# Fitting a nanobody to the helices and loop of an IclR-ED protein

A tryptophan on a helix, with its broad, flat indole ring, is the landmark of this site on an IclR-ED domain-containing protein from Isosphaeraceae. The binder is a 123-residue nanobody. All structures and binding outcomes here are computer predictions, not measurements.

Target sequence: MRLASGKDDTPAKNAASEWSEIRRRMEELGVGRFWVEGEFGGPVTFRCVVPVIGDRAVSQHFEAEGQDLVSAAQDALRRIALWRATEPAS

Starting nanobody: QVKLEESGGGSVQAGGSLRLSCAASGHTYSNYTMGWFRQVPGKEREGVARILTLYDITWYADSVRDRFTISQDNAKNTVYLQMNSLKLEDTAIYYCTLSRGYNLRTPSPYEVWGQGTQVTVSS

The predicted pose of the binder on its target:
């Protein structure tokens, strides 16, 4: 019963690991630069750009607001994935 | 109150390297933004490199991207700025800063500022 080592209830540690997964998804979705605004404890805005396939001079912008960084970024990535799935091949 | 202890500045020839250090004390935050702004006398302060410590998210001004690297040692509440391939235009007073905001490019209204460290690059 090894357990409890799971001080897995450490919020800062969990947030960092969730962000690592978001970074991996951003690479998979082709996200370029991103920006974050807000104060800790308040709403957070995540913005990013994704190059349009077949036209590297054009980028699509995505923006989402969330209760924290992870929430805002996850919402933006879901919008990018939906945009990819519903976009005619460019 | 938060205190910032700065070190590592000085003079160097163009093409050389310097490493700045900044240790934060007097707080118990698990997440904060730290890094450097710089100022050439007579010009506005500009952001150089910042790091959001909990997420290890970094930002660099375009003028220093690929030459400067910001890193952290969370156990010591310390951030480091490795400055390579230094140019004459990098000469400035470098201010370590700390804030509780997510915006890495601009200072927050409650940004804590260090005393500043002179960096001088000569030909």
């Amino acid at each position: 019963m090894r357990l409890a080592s799971g001080k897995d209830d450490t919020p800062a540690k969990n947030a960092a690991s969730e962000w690592s997964e978001i970074r991996r998804r951003m690479e998979e979705l082709g996200v370029g630069r991103f920006w974050v605004e807000g104060e800790f404890g308040g709403p957070v805005t995540f913005r990013c750009v994704v190059p349009v396939i077949g036209d590297r001079a054009v980028s699509q912008h995505f923006e989402a607001e969330g209760q924290d960084l992870v929430s805002a970024a996850q919402d933006a990535l879901r919008r990018i994935a939906l945009w990819r799935a519903t976009e005619p091949a460019s | 109150q938060v205190k910032l202890e700065e070190s590592g500045g000085g003079s160097v020839q163009a093409g050389g390297s310097l490493r700045l250090s900044c240790a934060a004390s007097g707080h118990t935050y698990s997440n904060y933004t730290m890094g450097w702004f710089r100022q050439v006398p007579g010009k506005e302060r500009e952001g150089v490199a910042r790091i959001l410590t909990l997420y290890d998210i970094t930002w660099y001004a375009d003028s220093v991207r690929d030459r400067f690297t910001i890193s952290q040692d969370n156990a010591k509440n310390t951030v480091y700025l490795q400055m390579n391939s230094l140019k004459l235009e990098d000469t400035a007073i470098y201010y370590c800063t700390l804030s509780r905001g997510y915006n890495l490019r601009t200072p927050s209204p409650y940004e804590v500022w260090g005393q500043g460290t002179q960096v001088t690059v000569s030909s």

Numbering is sequential along each chain, not an antibody scheme. In the starting binder, CDR2 residues Y55 and I57 lie against that tryptophan, target W19, while CDR3 residues R100 and Y102 meet the target's G38–F40 loop. Each candidate is built on and compared with the template, the best design so far. Edits always refer to the binder.

## Around the target's F40 loop

The first candidate carries L54→F and P109→D, and the predicted outcome is essentially no change. In CDR2, leucine rests on target A12, whereas the larger phenylalanine reaches target P11, A15 and A16. In CDR3, aspartate gives up proline's faint contact with target E39. Binder R100 gains a salt bridge to target D9 but loses its backbone hydrogen bond to target F40, so gains and losses may cancel.

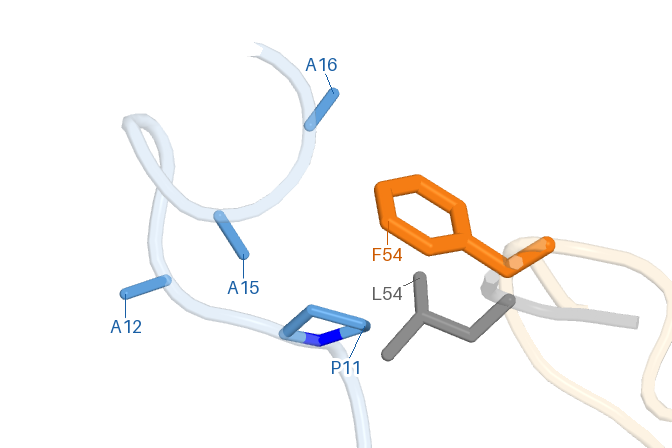
L54→F beside target P11, A12, A15 and A16, with the old side chain gray, the new one orange and target residues blue. These views use one predicted model apiece and draw its polar contacts as dashes; a bond that most other predictions lack is treated as absent in the text.

The form with S30→D and R100→S is predicted to perform on a par with the template. CDR1 position 30 only grazes target A12 either way. Serine at 100 keeps the backbone hydrogen bond and packing with target F40 and adds a hydrogen bond to target E39, suggesting that arginine's length and charge are dispensable.

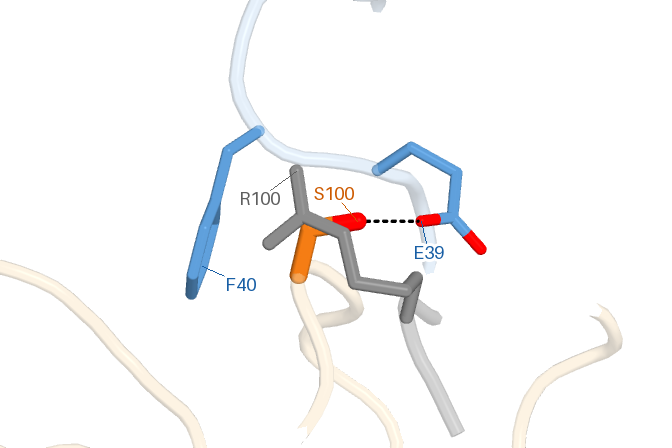
R100→S with target E39 and F40.

The variant with R100→I and P109→H is expected to keep about the template's affinity. Isoleucine still leans on target F40, without the backbone hydrogen bond, and histidine skims target E39 as proline does. A new salt bridge from binder R105 to target E37 may compensate.

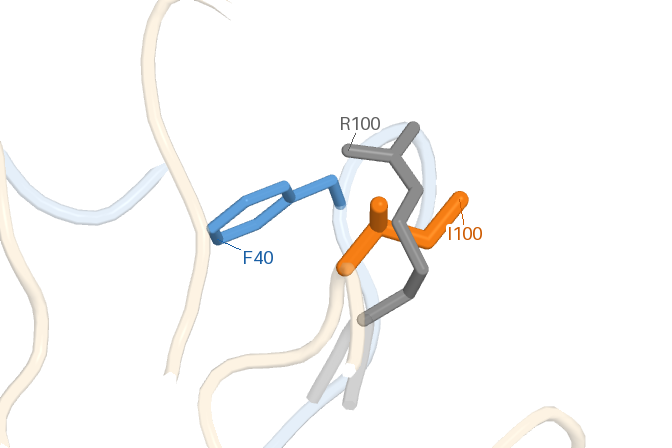
R100→I with target F40.

## CDR2 and the flanking loops

The computed effect of Y32→H with Y55→H is negative. CDR1's Y32 has no lasting target contact, but Y55 nestles among target A15, W19 and L69. The candidate has no reliable pose, so its contacts are unknown; the smaller, more polar histidine plausibly suits this nonpolar patch less well.

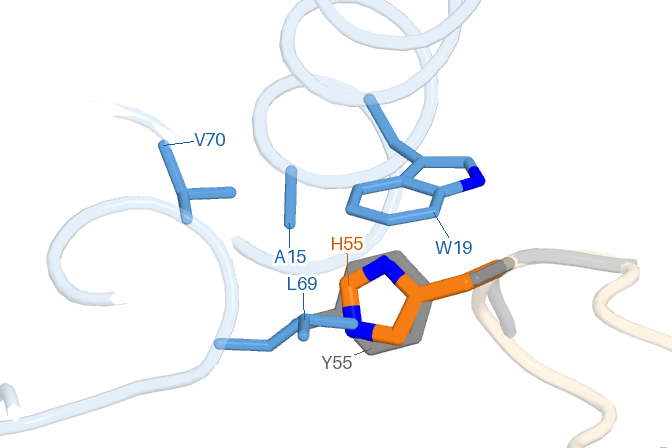
Y55→H laid onto the template's pose, with target A15, W19, L69 and V70.

Versus the template, the candidate with L52→W and R100→V is predicted to be the weaker binder. CDR2's L52 only brushes target L69, while R100 holds target F40. Tryptophan may crowd position 52, but without a dependable pose neither edit can be blamed.

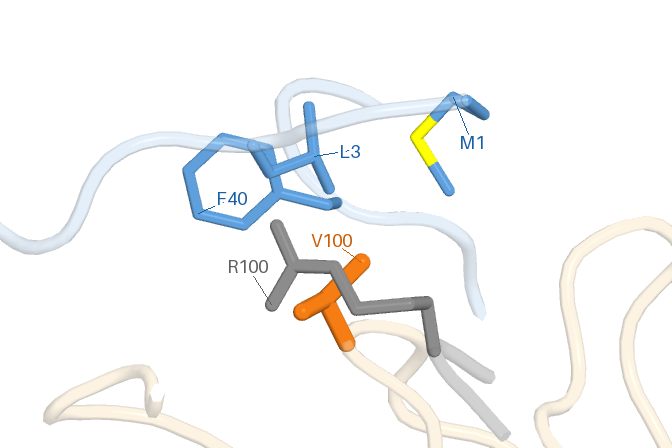
R100→V with target M1, L3 and F40.

Next come T58→I and Y110→N, and the predicted outcome is an improvement. CDR2 position 58 has no stable target contact before or after, and CDR3 position 110 gains only a glancing one with target E39. These contacts do not explain the gain. Both edits enter the template, the first to be carried forward.

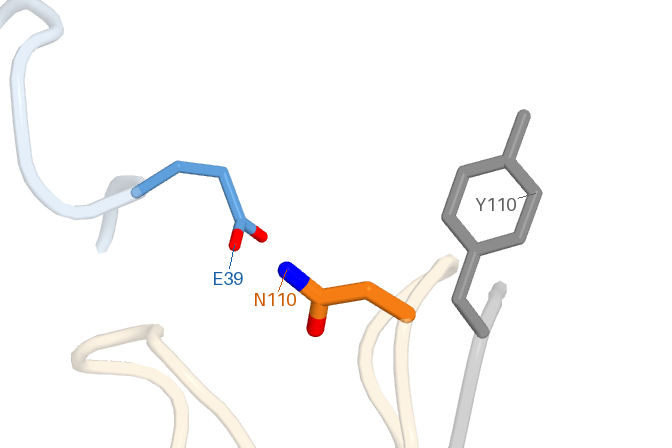
Y110→N with target E39.

## The target's strands and adjoining loop

The form with I57→L and R100→D performs worse than the new template in the predictions. I57 fits against target W19 and F34, and R100 against target F40; their replacements cannot be placed with confidence. Leucine's different branching may spoil the fit, or aspartate may be repelled by target E37 and E39.

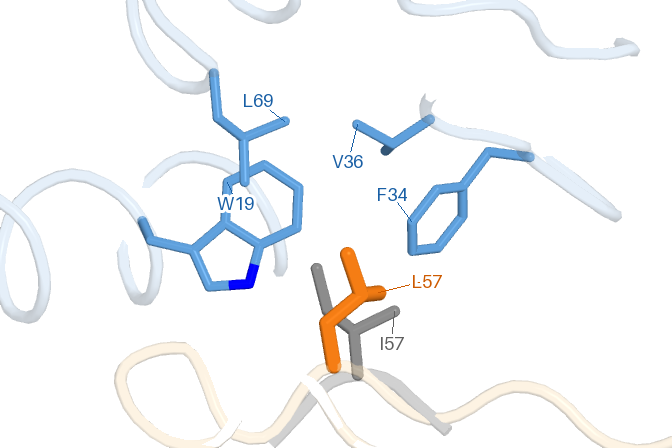
I57→L with target W19, F34, V36 and L69.

The variant with N103→T and P109→Y is expected to roughly match the template's affinity. In CDR3, threonine does what asparagine does, resting on target E37 and hydrogen-bonding to the backbone of target G38, so either small polar residue seems to serve. Tyrosine at 109 loses only a marginal contact with target E39. The template stays unchanged.

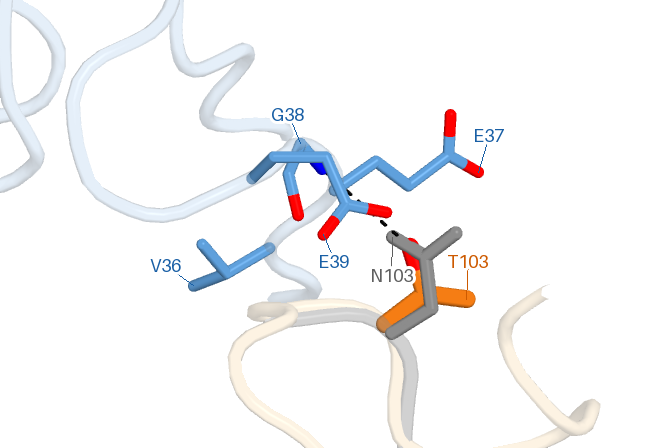
N103→T with target V36, E37, G38 and E39.

The computed effect of T33→I with R100→W is strongly positive. CDR1 position 33 has no persistent target contact in either form. Tryptophan at 100 gives up the backbone hydrogen bond but packs against target F40, whose ring is a natural partner for a broad aromatic side chain.

The surroundings shift too. Binder Y29 takes over from binder N31 and L52 on target F40, and binder Y55 gains a backbone hydrogen bond to target W19. Target E39 trades packing with binder Y102 for a hydrogen bond with binder N103. Aromatic packing is a plausible cause of the gain, but neither edit is tested alone. Both join the template.

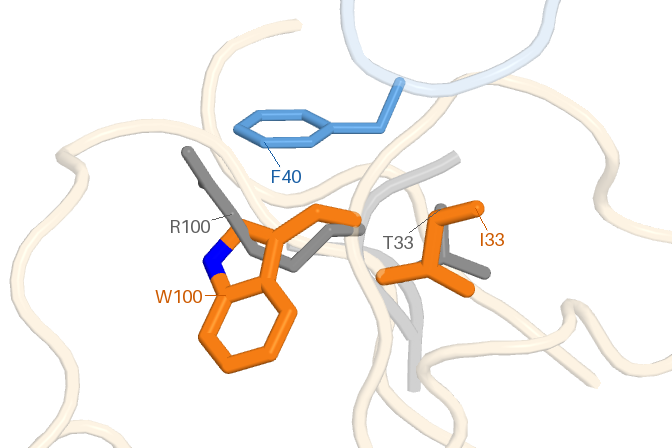
R100→W and T33→I, with target F40.

## The W19 patch and the backbone at G38

Versus this template, the candidate with Y29→F and Y55→E is predicted to be a far weaker binder. CDR1's Y29 lies on target F40, and Y55 on target A15, W19 and L69. No trustworthy pose emerges. Phenylalanine removes only a hydroxyl, whereas glutamate brings charge to a nonpolar patch, making it the likelier cause.

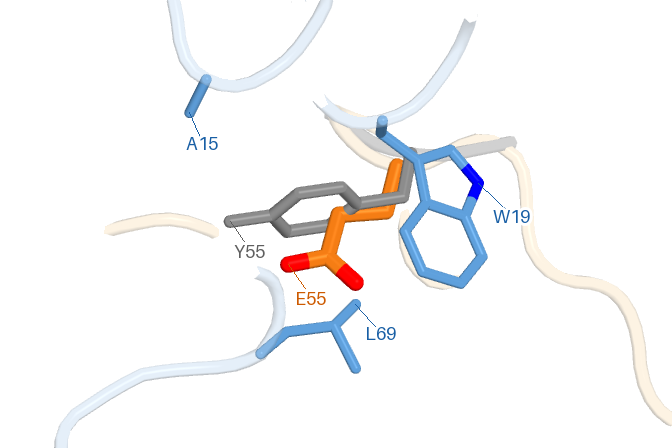
Y55→E laid onto the template's pose, with target A15, W19 and L69.

The binder next receives Y55→V and Y102→S, and the predicted outcome is a steep decline. Y102 spans target E37, G38, V44 and L69 and pairs its backbone with that of G38, so both tyrosines meet target L69. The new pose is uncertain, but such short side chains probably cannot cover the same surface.

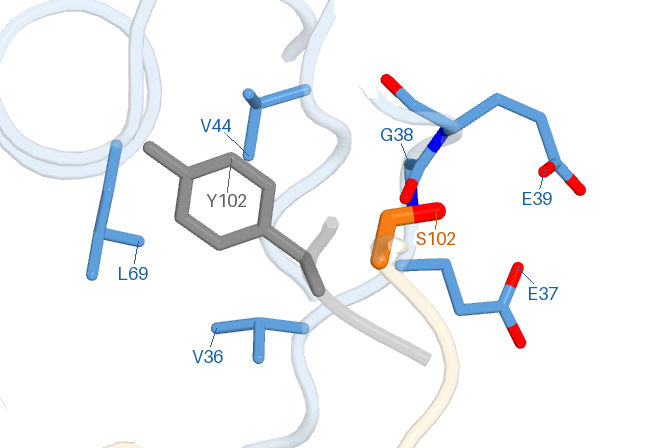
Y102→S laid onto the template's pose, with target V36 to E39, V44 and L69.

The form with I57→R and N103→L is modelled as performing far worse than the template. It finds no settled pose. Arginine would put charge where isoleucine meets target W19 and F34, and leucine lacks the polar group suited to N103's hydrogen bonds with target G38 and E39. Either could be costly.

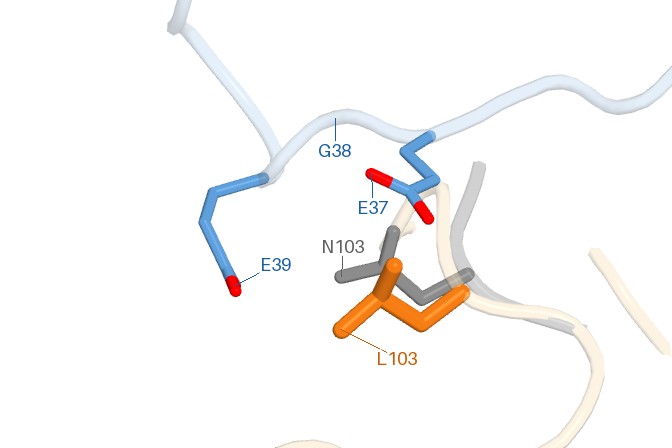
N103→L laid onto the template's pose, with target E37, G38 and E39.

The variant with Y29→L and Y55→Q is expected to lose affinity. Leucine lets go of target F40, where binder N31 and Y102 step in. Glutamine keeps the backbone hydrogen bond to target W19 and the packing on target W19 and L69, but misses target A15. Binder N103 also loses its bond to target E39. Reduced aromatic coverage may explain the decline.

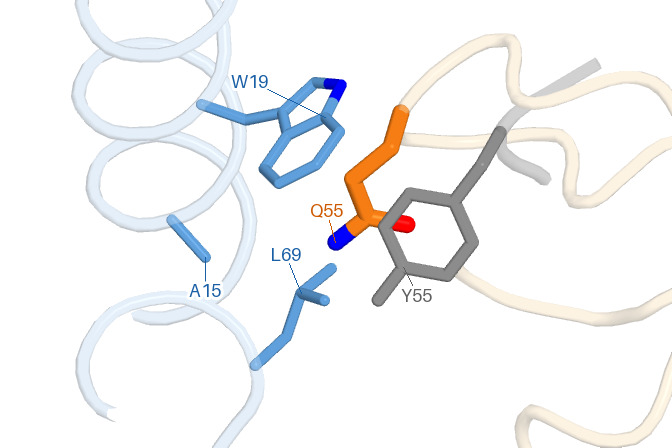
Y55→Q with target A15, W19 and L69.

The computed effect of Y102→F with N110→R is negative. Phenylalanine retains tyrosine's contacts and adds target V36, while position 110 just skims target F40 either way. The contacts offer no clear explanation; the missing hydroxyl or the added arginine could be responsible.

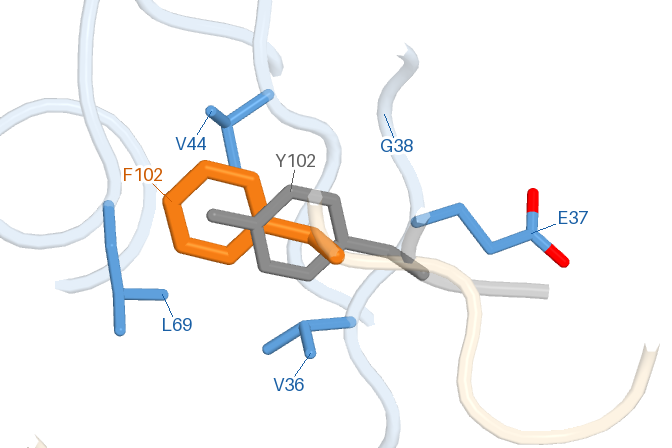
Y102→F with target V36, E37, G38, V44 and L69.

Versus the template, the candidate with L54→Q and Y55→M is predicted to bind much more weakly. L54 sits on target A16, beside Y55 on target A15, W19 and L69. With no convincing new pose, one can only infer that polar glutamine and flexible methionine fit this helical surface less snugly.

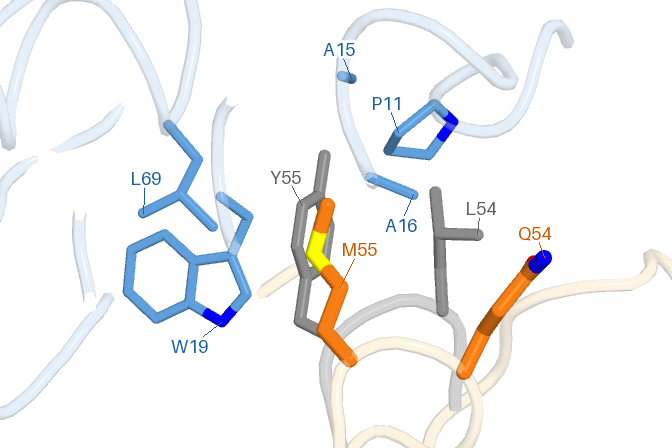
Y55→M and L54→Q with target P11, A15, A16, W19 and L69.

Another candidate pairs Y55→F with N110→R, and the predicted outcome is a large decline. Phenylalanine keeps tyrosine's packing and adds target A16, but the backbone hydrogen bond to target W19 disappears. Arginine loses asparagine's slight contact with target F40. The hydroxyl may matter, although both candidates containing N110→R fare worse, so that edit may contribute.

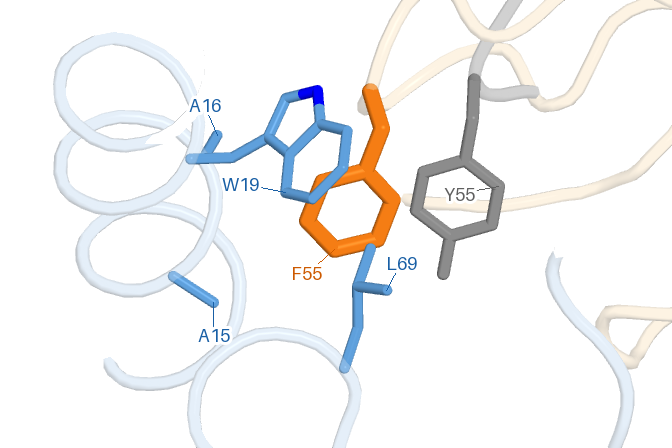
Y55→F with target A15, A16, W19 and L69.

## The whole interface

The best design carries T33→I, T58→I, R100→W and Y110→N. It is predicted to bind far better than the starting nanobody, with a confidently modelled interface.

Final nanobody: QVKLEESGGGSVQAGGSLRLSCAASGHTYSNYIMGWFRQVPGKEREGVARILTLYDIIWYADSVRDRFTISQDNAKNTVYLQMNSLKLEDTAIYYCTLSWGYNLRTPSPNEVWGQGTQVTVSS

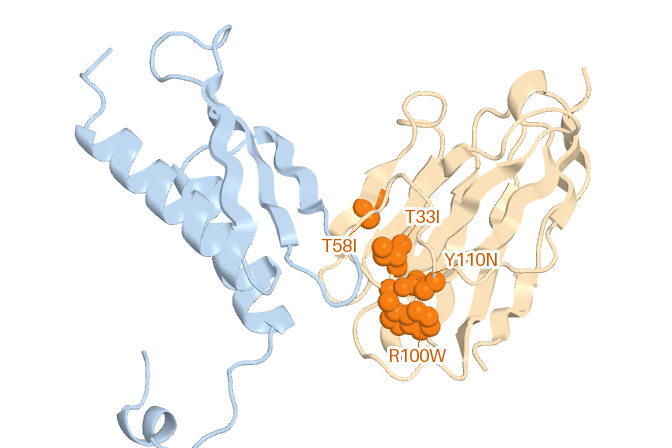
The final complex, with the target pale blue, the binder pale orange and side chains that differ from the start as orange spheres.

The predictions favor a binder that covers both the target's helical patch and its loop. On the helical side, they favor tyrosine at 55 against target A15, W19 and L69, flanked by nonpolar residues: leucine at 54 on target A16, and isoleucine at 57 on target W19 and F34. At the loop, they favor aromatic Y29 and W100 around target F40, tyrosine at 102 reaching from target G38 to L69, and a small hydrogen-bonding residue at 103. Binder I33, I58 and N110 accompany the gains without a clear interface role.

Because edits come in pairs, the warnings for single positions are tentative. The predictions disfavor replacing binder Y55 or Y102, even with phenylalanine, and putting charge at 55 or 57, aspartate at 100, leucine at 103 or arginine at 110.